# Side-chain swaps in an antibody Fv against a DUF3791 protein

The target is a DUF3791 domain-containing protein from Bacteroides.

Target sequence: MEQFSDNEIRYAVNSIAKDIITRLVEVEGLSILEAMRLFIQSETFAKLQNVKTGLVFQSYLYIYSFLENEMKKGISE

Starting Fv, with each chain numbered sequentially: VH: EVQLVESGGGLVQPGGSLRLSCAASGFTSKYFATHWVRQAPGKGLEWVAATSEFLGSTTYADSVKGRFTISADTSKNTAYLQMNSLRAEDTAVYYCARSSLLAPFKIQYWGQGTLVTVSS VL: DIQMTQSPSSLSASVGDRVTITCRASQSVSNFLAWYQQKPGKAPKLLIYSATTLQSGVPSRFSGSRSGTDFTLTISSLQPEDFATYYCQQGKSGYTFGQGTKVEIK

In silico complex, binder last:
Amino acid sequence: MEQFSDNEIRYAVNSIAKDIITRLVEVEGLSILEAMRLFIQSETFAKLQNVKTGLVFQSYLYIYSFLENEMKKGISE
Amino acid sequence: EVQLVESGGGLVQPGGSLRLSCAASGFTSKYFATHWVRQAPGKGLEWVAATSEFLGSTTYADSVKGRFTISADTSKNTAYLQMNSLRAEDTAVYYCARSSLLAPFKIQYWGQGTLVTVSS
Amino acid sequence: DIQMTQSPSSLSASVGDRVTITCRASQSVSNFLAWYQQKPGKAPKLLIYSATTLQSGVPSRFSGSRSGTDFTLTISSLQPEDFATYYCQQGKSGYTFGQGTKVEIK
Repeated sequence: MEQFSDNEIRYAVNSIAKDIITRLVEVEGLSILEAMRLFIQSETFAKLQNVKTGLVFQSYLYIYSFLENEMKKGISE
Repeated sequence: EVQLVESGGGLVQPGGSLRLSCAASGFTSKYFATHWVRQAPGKGLEWVAATSEFLGSTTYADSVKGRFTISADTSKNTAYLQMNSLRAEDTAVYYCARSSLLAPFKIQYWGQGTLVTVSS
Repeated sequence: DIQMTQSPSSLSASVGDRVTITCRASQSVSNFLAWYQQKPGKAPKLLIYSATTLQSGVPSRFSGSRSGTDFTLTISSLQPEDFATYYCQQGKSGYTFGQGTKVEIK
């Protein structure tokens, strides 16, 4: 049984996205537009939007670790 | 192993054009930015341009805006620098380099460079 | 463009010396600063990023620090393989390099 409405889930996703995009700007040095494009196009964002993954119920830093791992894939052998 | 190989350097007259290529191997991710950095003989490093196909972003140093165009072809894992209206001060070794999209200023991977000489 | 001013332009040092190189940004670049080493005929090698973070595989004798718009690269005990030219590079707006500092054998 879900305890939250679709609107509540959408607001939670948007709040997490704001936090992650802010970190990408402030820590990683991306522009706001670049940070938005990076995160919105990521597999991590797709998983965040899928309630079945449970990511929407985790801290933004935990979710950020998924993004970090995603961006490292395929850089080296 | 990761490798970047520049090609297309050579001798060209002032006002001419030249296209540099940067072939990448050992990279399987689209999560990178490509840079061109040049170094005139006996001089320091000068950043020229950067692009990321994933982000749709492209930036240029003021010294080359309107004359140089950076582009990429992800299907060939290759980036390009089209250089037009070349001047003597564009004479340099041109390095292709890559950074992760996390910390794009962290230019970790470099090629060995290709020499461009602009001379009469 | 943000200007990066390195000092000194060159220095002479002996193996074992402590070497300090400084870089001043014309405006705030936050922590978006990297240090590179370049040997003749070779591509630059990343040493430090985010002002203070040591790149993997770089010896611990290299360190970076920040005070406002002033950045410092320190080599605590110079080794023979450290004779090279060093560059700072900001990444706040564009990716501007300093003019370089050549470290030579005394």

The structures and binding effects described here are computed predictions, not measurements.

Mutant 1. Two swaps are made together, VH Y31→H and F54→S. The tyrosine hydrogen-bonds to target E70 and touches M71, while the phenylalanine lies against target L38 and Q41. Predicted affinity is about the same, so the starting design remains the incumbent. Histidine keeps only the M71 contact, and serine just grazes Q41. New contacts elsewhere, including VH F32 with target I75, may offset these losses.

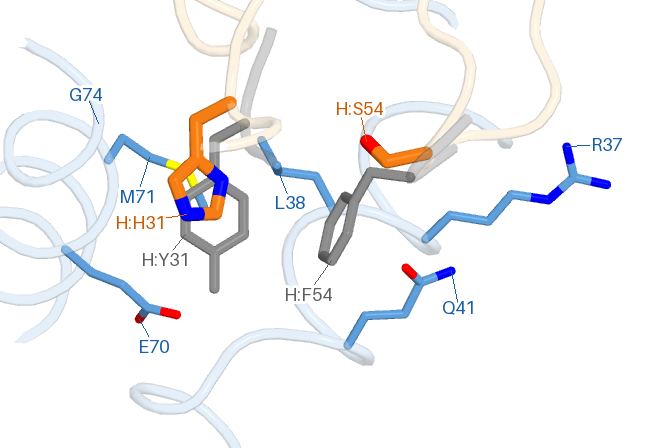
VH Y31→H and F54→S near target L38, Q41, E70 and M71, with old side chains gray, new ones orange and target residues blue. Each close-up shows one of several predicted models, with close polar atoms joined by dashes; some don't hold up in repeat predictions, and the text doesn't count them.

Mutant 2. VH F54→P replaces the ring that rests on target L38 and Q41. Predicted affinity is lower. Proline makes no lasting contact, and VH T28 and S29 lose their backbone hydrogen bonds to target G74. Since serine is tolerated in mutant 1, proline's constrained backbone may matter beyond the loss of the ring.

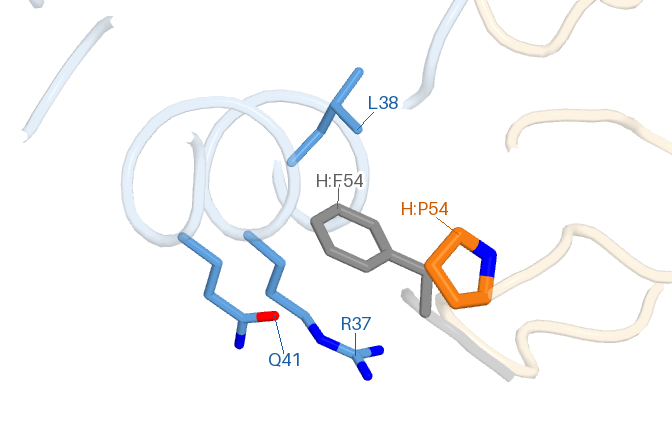
VH F54→P beside target R37, L38 and Q41.

Mutant 3. VH L102→I moves the branch point of a side chain that touches target E28, E68 and M71. The mutant has lower predicted affinity. Isoleucine keeps these partners and adds target L24, but VH S29 loses its backbone bond to target G74. Branching next to the backbone may fit this site less comfortably, despite the added contact.

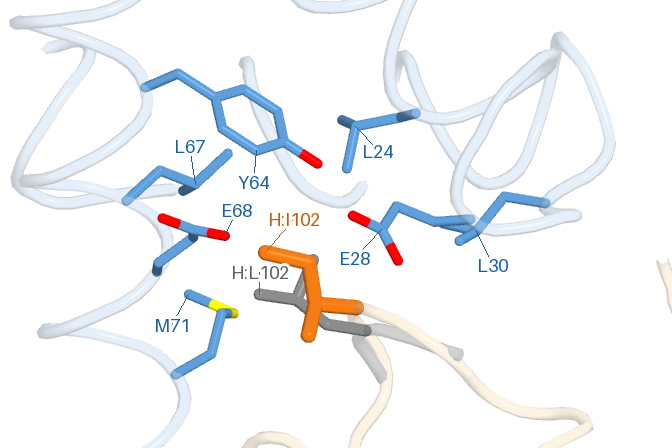
VH L102→I among target L24, E28, E68 and M71.

Mutant 4. VH F54→Y adds a hydroxyl to the ring lying against target L38 and Q41. Predicted affinity is higher, and this mutant becomes the incumbent. Tyrosine preserves those contacts and hydrogen-bonds to the backbone of target L38 and S42. The gain probably comes from anchoring the ring with a polar group while keeping its packing.

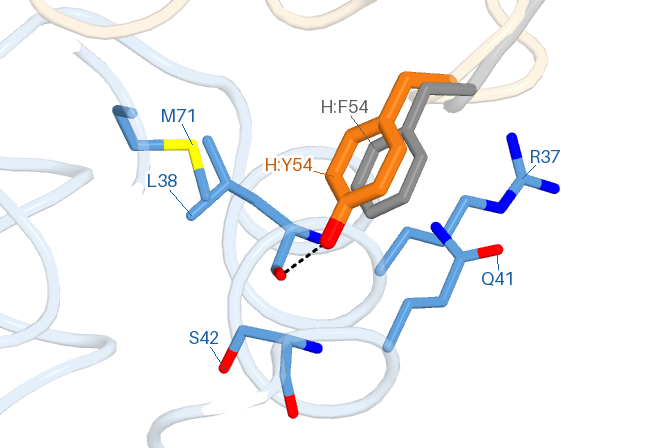
VH F54→Y with target L38, Q41 and S42.

Mutant 5. VH Y54→W is paired with VH S100→K. The tyrosine bonds to the backbone of target L38 and S42, whereas the serine has no stable target contact. Predicted affinity is higher again, and both swaps are carried forward. Tryptophan keeps the bond to L38 and extends its packing to target S42 and M71, while VH G26 gains a backbone bond to target S76. The lysine finds no steady partner. The larger ring is a plausible contributor, but this mutant cannot separate the two swaps.

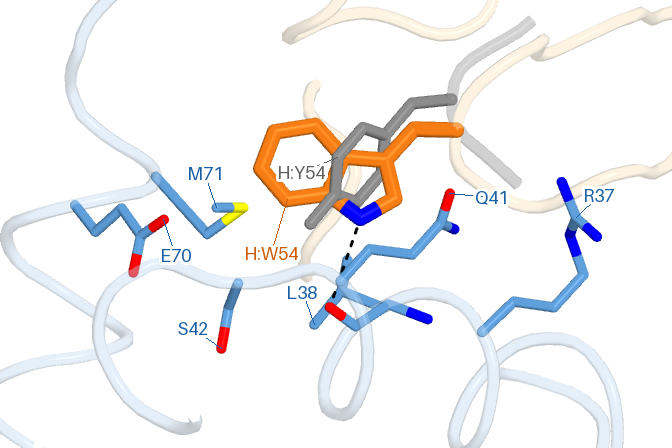
VH Y54→W with target L38, Q41, S42 and M71.

Mutant 6. The swaps are VH G26→D and Y31→W. In the incumbent, the glycine makes a backbone bond to target S76, and the tyrosine lies against target M71, K73 and G74. Predicted affinity is much lower. Aspartate loses the S76 bond, tryptophan loses K73, and VH T28 no longer bonds to target G74. Either swap could be loosening the hold of CDR-H1 on the target's C-terminal loop.

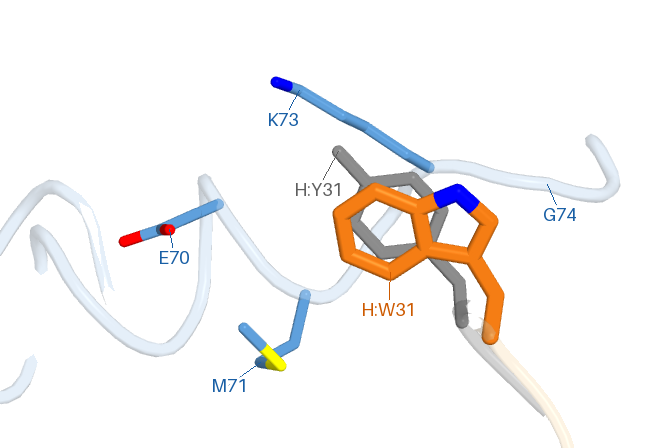
VH Y31→W near target E70, M71, K73 and G74.

Mutant 7. VH L102→I is now made in the incumbent carrying VH W54 and K100, where the leucine still touches target E28, E68 and M71. This time predicted affinity is much lower. Isoleucine adds target L24 and L67 without losing a partner, so the contacts do not explain the drop. The result in two backgrounds suggests a preference for leucine's shape.

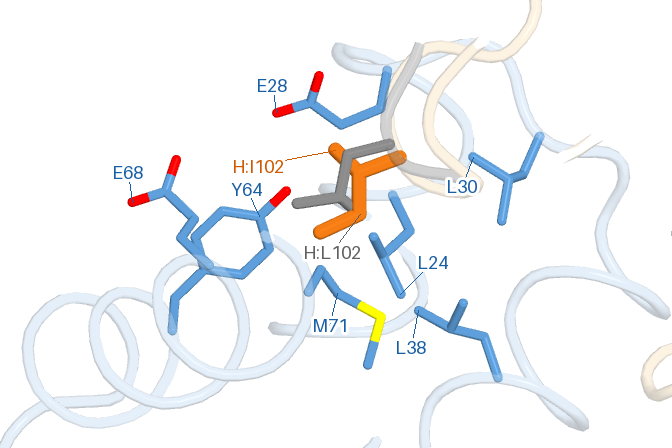
VH L102→I surrounded by target L24, E28, E68 and M71.

Mutant 8. VH Y31→W alone enlarges the ring that meets target M71, K73 and G74. The result is a much lower predicted affinity. The new tryptophan shifts to target L38 and Q41, and VH W54 loses its packing on both, along with its bond to L38. The two large rings appear to compete for one patch. This swap is therefore costly even without the aspartate of mutant 6.

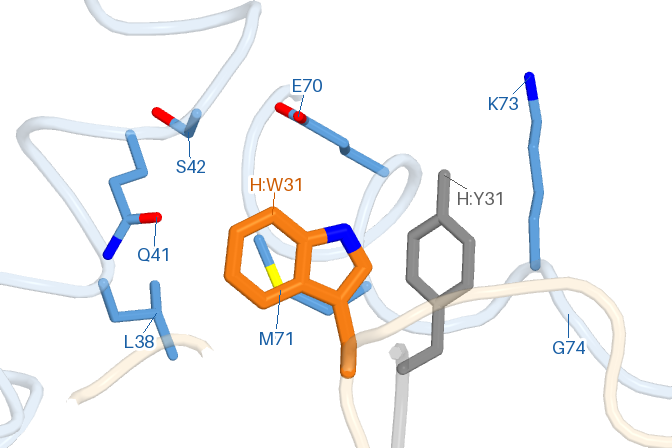
VH Y31→W with target L38, Q41, M71, K73 and G74.

Mutant 9. VH W54→Y is combined with VH A103→S. The tryptophan covers target L38, Q41, S42 and M71, and the alanine shares a backbone hydrogen bond with target E28. Predicted affinity comes out lower. Tyrosine bonds to the S42 backbone but no longer packs against that residue, serine hydrogen-bonds to E28 in place of the backbone pairing, and VH S57 loses its bond to target E34. This fits a preference for tryptophan, though either swap may be responsible.

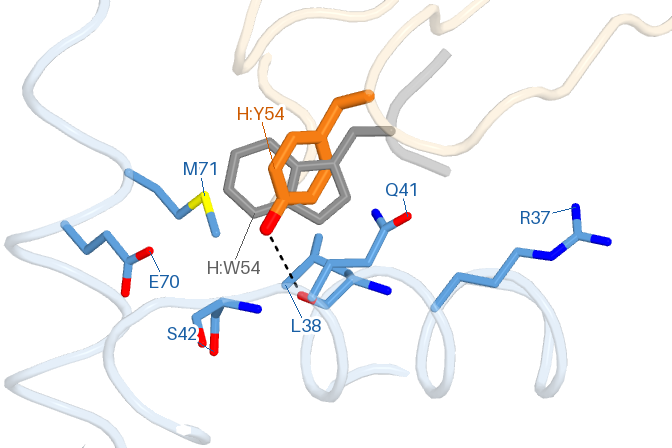
VH W54→Y beside target L38, Q41, S42 and M71.

Mutant 10. VH L55→I alters a residue that rests against target E34 and L38 and bonds through its backbone to target R37. The swap gives lower predicted affinity. Isoleucine keeps these interactions and adds packing with R37, but neighboring VH W54 loses its hydrogen bond to target L38. The changed branching may nudge the tryptophan out of position.

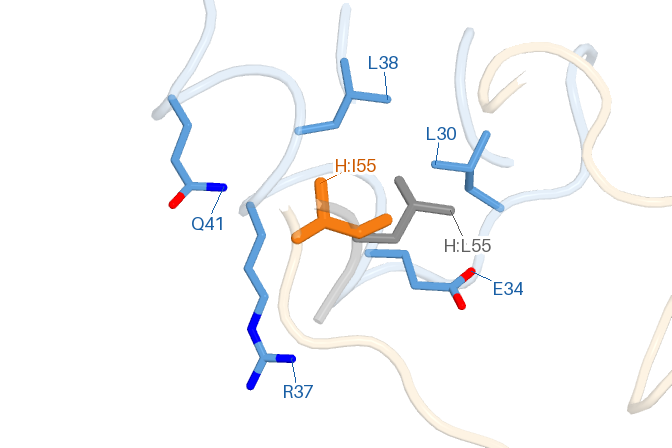
VH L55→I near target L30, E34, R37 and L38.

Mutant 11. VH Y31→Q puts a flexible amide in place of the ring touching target M71, K73 and G74. Predicted affinity is far lower than the incumbent's. Glutamine only brushes target E70, M71 and K73, and VH W54 loses contact with target S42. Taken with the tryptophan and histidine mutants, this suggests that the site suits an aromatic ring of moderate size.

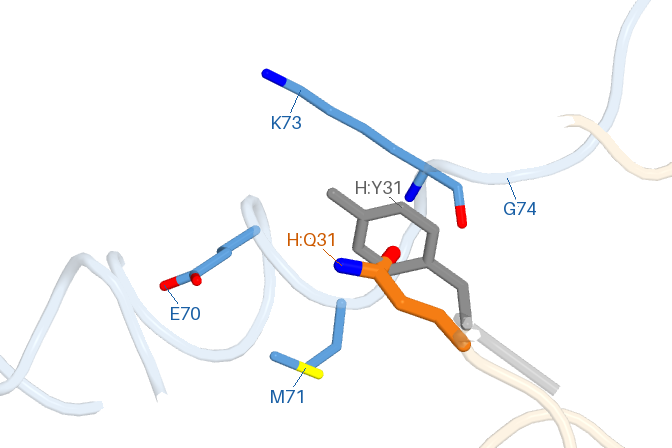
VH Y31→Q with target E70, M71, K73 and G74.

Mutant 12. VH A103→K lengthens a residue whose only target contact is a backbone hydrogen bond with E28. Predicted affinity is higher, and the lysine joins VH W54 and K100 in the incumbent. It retains the backbone bond, lies against target E28 and forms a salt bridge with it. Pairing opposite charges without giving up the existing bond probably explains the gain, even though VH Y31 loses contact with target M71.

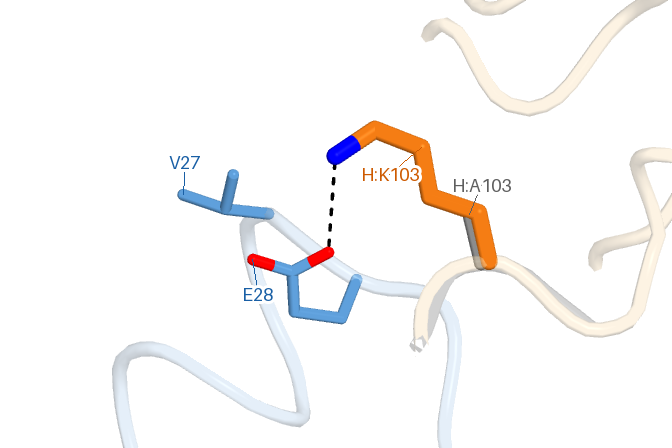
VH A103→K beside target V27 and E28.

Mutant 13. VH T28→S removes a methyl group from a residue that touches target G74 and pairs with its backbone. Predicted affinity is essentially unchanged, and the incumbent keeps threonine. Serine makes the same contacts, so the methyl seems to contribute little.

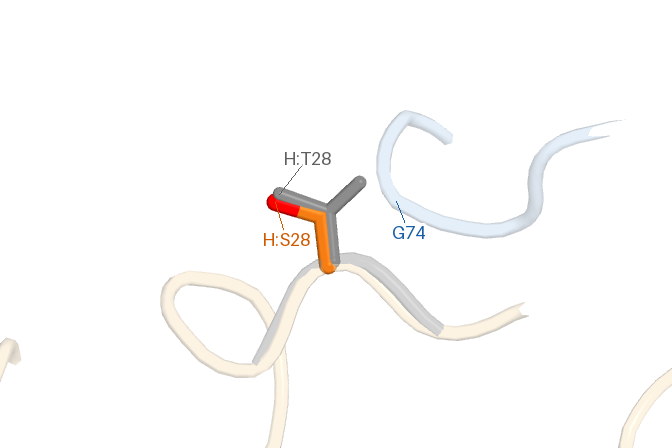
VH T28→S next to target G74.

Mutant 14. VH F32→L accompanies VH L102→N. The phenylalanine lies against target G74 and I75, and the original leucine against target E28, E68 and M71. Together the swaps give much lower predicted affinity. VH L32 scarcely reaches I75, VH N102 keeps only M71, and VH V2 and Y31 lose contacts with the target's C-terminal loop. Reduced hydrophobic packing is a likely cause, though each swap's share is unknown.

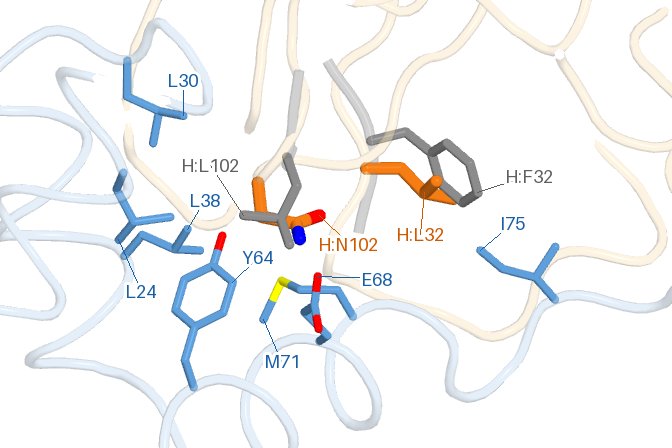
VH F32→L and L102→N with target L24, E68, M71 and I75.

Mutant 15. VH T28→S, at the contact with target G74, is paired with VH L102→V, at the contact with target E28, E68 and M71. Predicted affinity is much lower. Serine again preserves the G74 interactions, but valine reaches only E28. Because the serine swap alone is neutral in mutant 13, valine is the likely cause, apparently being too short to span the site.

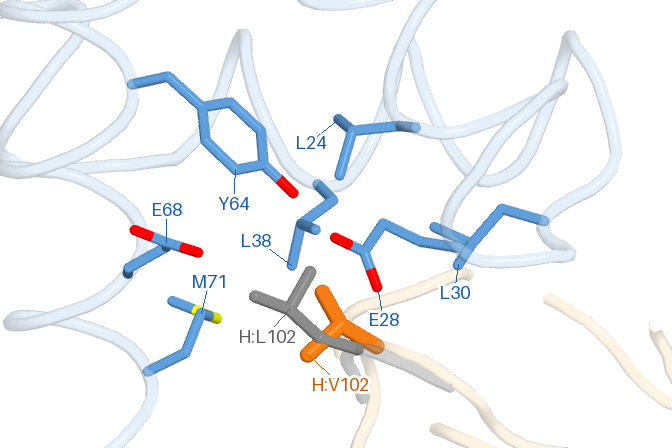
VH L102→V among target L24, E28, E68 and M71.

Mutant 16. VH L55→R introduces a long, charged side chain where leucine touches target L30, E34 and L38. Predicted affinity is far lower. The mutant cannot be placed reliably on the target, so no contacts are available to explain the result. Arginine might be expected to pair with E34, but it may be poorly accommodated between the target's two leucines and near target R37.

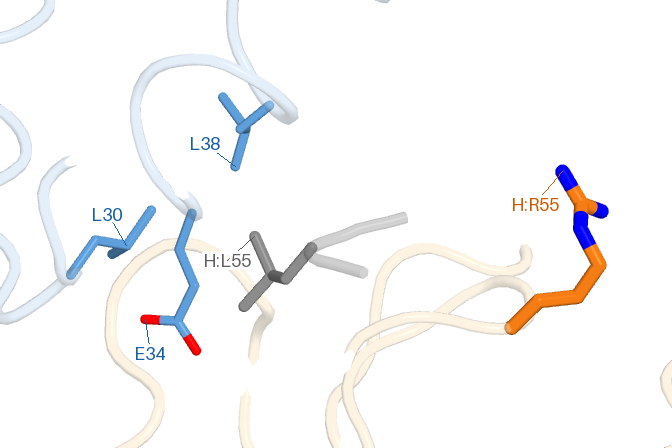
VH L55→R, overlaid on the incumbent's pose, with target L30, E34 and L38.

Mutant 17. VH G26→A adds a methyl group to a residue whose backbone bonds to that of target S76. Predicted affinity stays about level, and glycine is retained. Alanine makes the same bond and nothing more, suggesting that a small side chain is tolerated here but adds little.

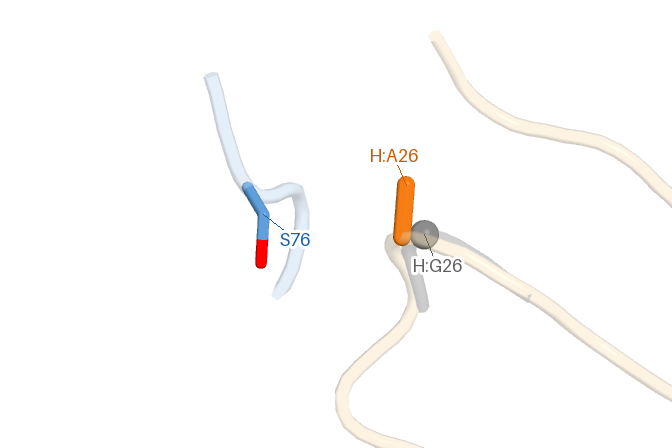
VH G26→A next to target S76.

Mutant 18. VH F27→Y is made together with VH K103→S. The phenylalanine only grazes target G74, while the lysine holds target E28 by a backbone bond, packing and a salt bridge. The pair has much lower predicted affinity. Tyrosine gains contact with target I75, but serine offers E28 only a hydrogen bond, and VH L102 also loses its contact with E28. Loss of the salt bridge is a plausible cause, in line with mutant 12, although the tyrosine may contribute.

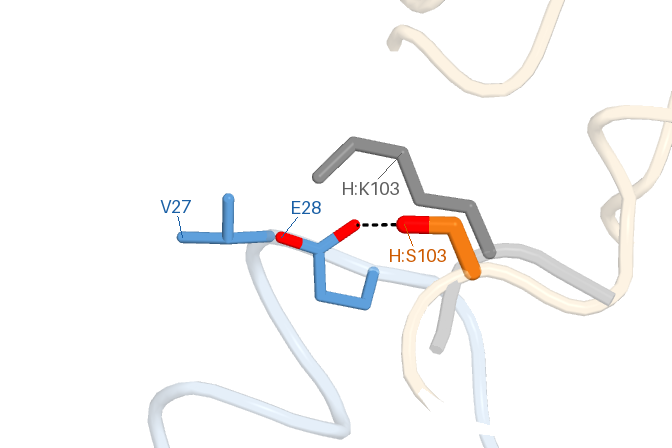
VH K103→S beside target V27 and E28.

The best design is mutant 12, which carries VH F54→W, S100→K and A103→K. Its predicted affinity is much higher than that of the starting Fv, and its interface is modelled with confidence.

Final Fv: VH: EVQLVESGGGLVQPGGSLRLSCAASGFTSKYFATHWVRQAPGKGLEWVAATSEWLGSTTYADSVKGRFTISADTSKNTAYLQMNSLRAEDTAVYYCARSKLLKPFKIQYWGQGTLVTVSS VL: DIQMTQSPSSLSASVGDRVTITCRASQSVSNFLAWYQQKPGKAPKLLIYSATTLQSGVPSRFSGSRSGTDFTLTISSLQPEDFATYYCQQGKSGYTFGQGTKVEIK

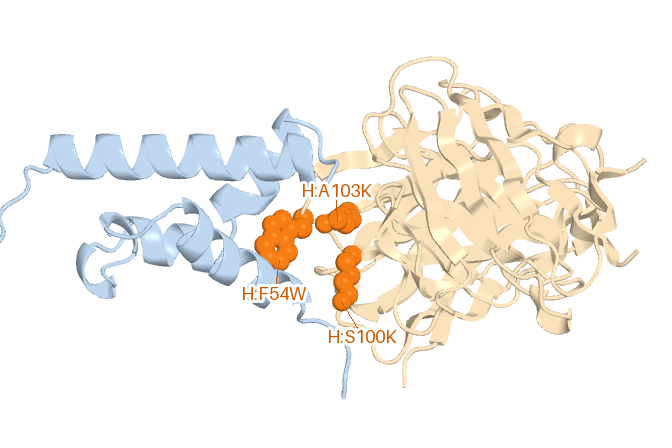
The final complex, with the target pale blue, the Fv pale orange and the side chains that differ from the start as orange spheres.

Against this target, the predictions favor closely fitted hydrophobic side chains supported by hydrogen bonds and a charge pair. VH 54 suits a large aromatic ring that can also donate a hydrogen bond, with tryptophan covering target L38, Q41, S42 and M71. Leucine is preferred at VH 55, against target L30, E34 and L38, and at VH 102, against target E28, E68 and M71. Lysine at VH 103 complements target E28, whereas the separate value of VH K100 is unknown. VH Y31 and F32 provide aromatic packing on the target's C-terminal loop, which VH 26 and 28 hold mainly through backbone bonds that survive small swaps. VL F32 touches target E26, V27 and G29, but its preferences are untested.

The predictions disfavor proline at VH 54, tryptophan or glutamine at VH 31, isoleucine or arginine at VH 55, and isoleucine at VH 102. Paired swaps also argue against valine or asparagine at VH 102 and serine at VH 103. Extra contacts alone do not ensure higher predicted affinity, and the favored side chains are those that add interactions while preserving the main ones around them.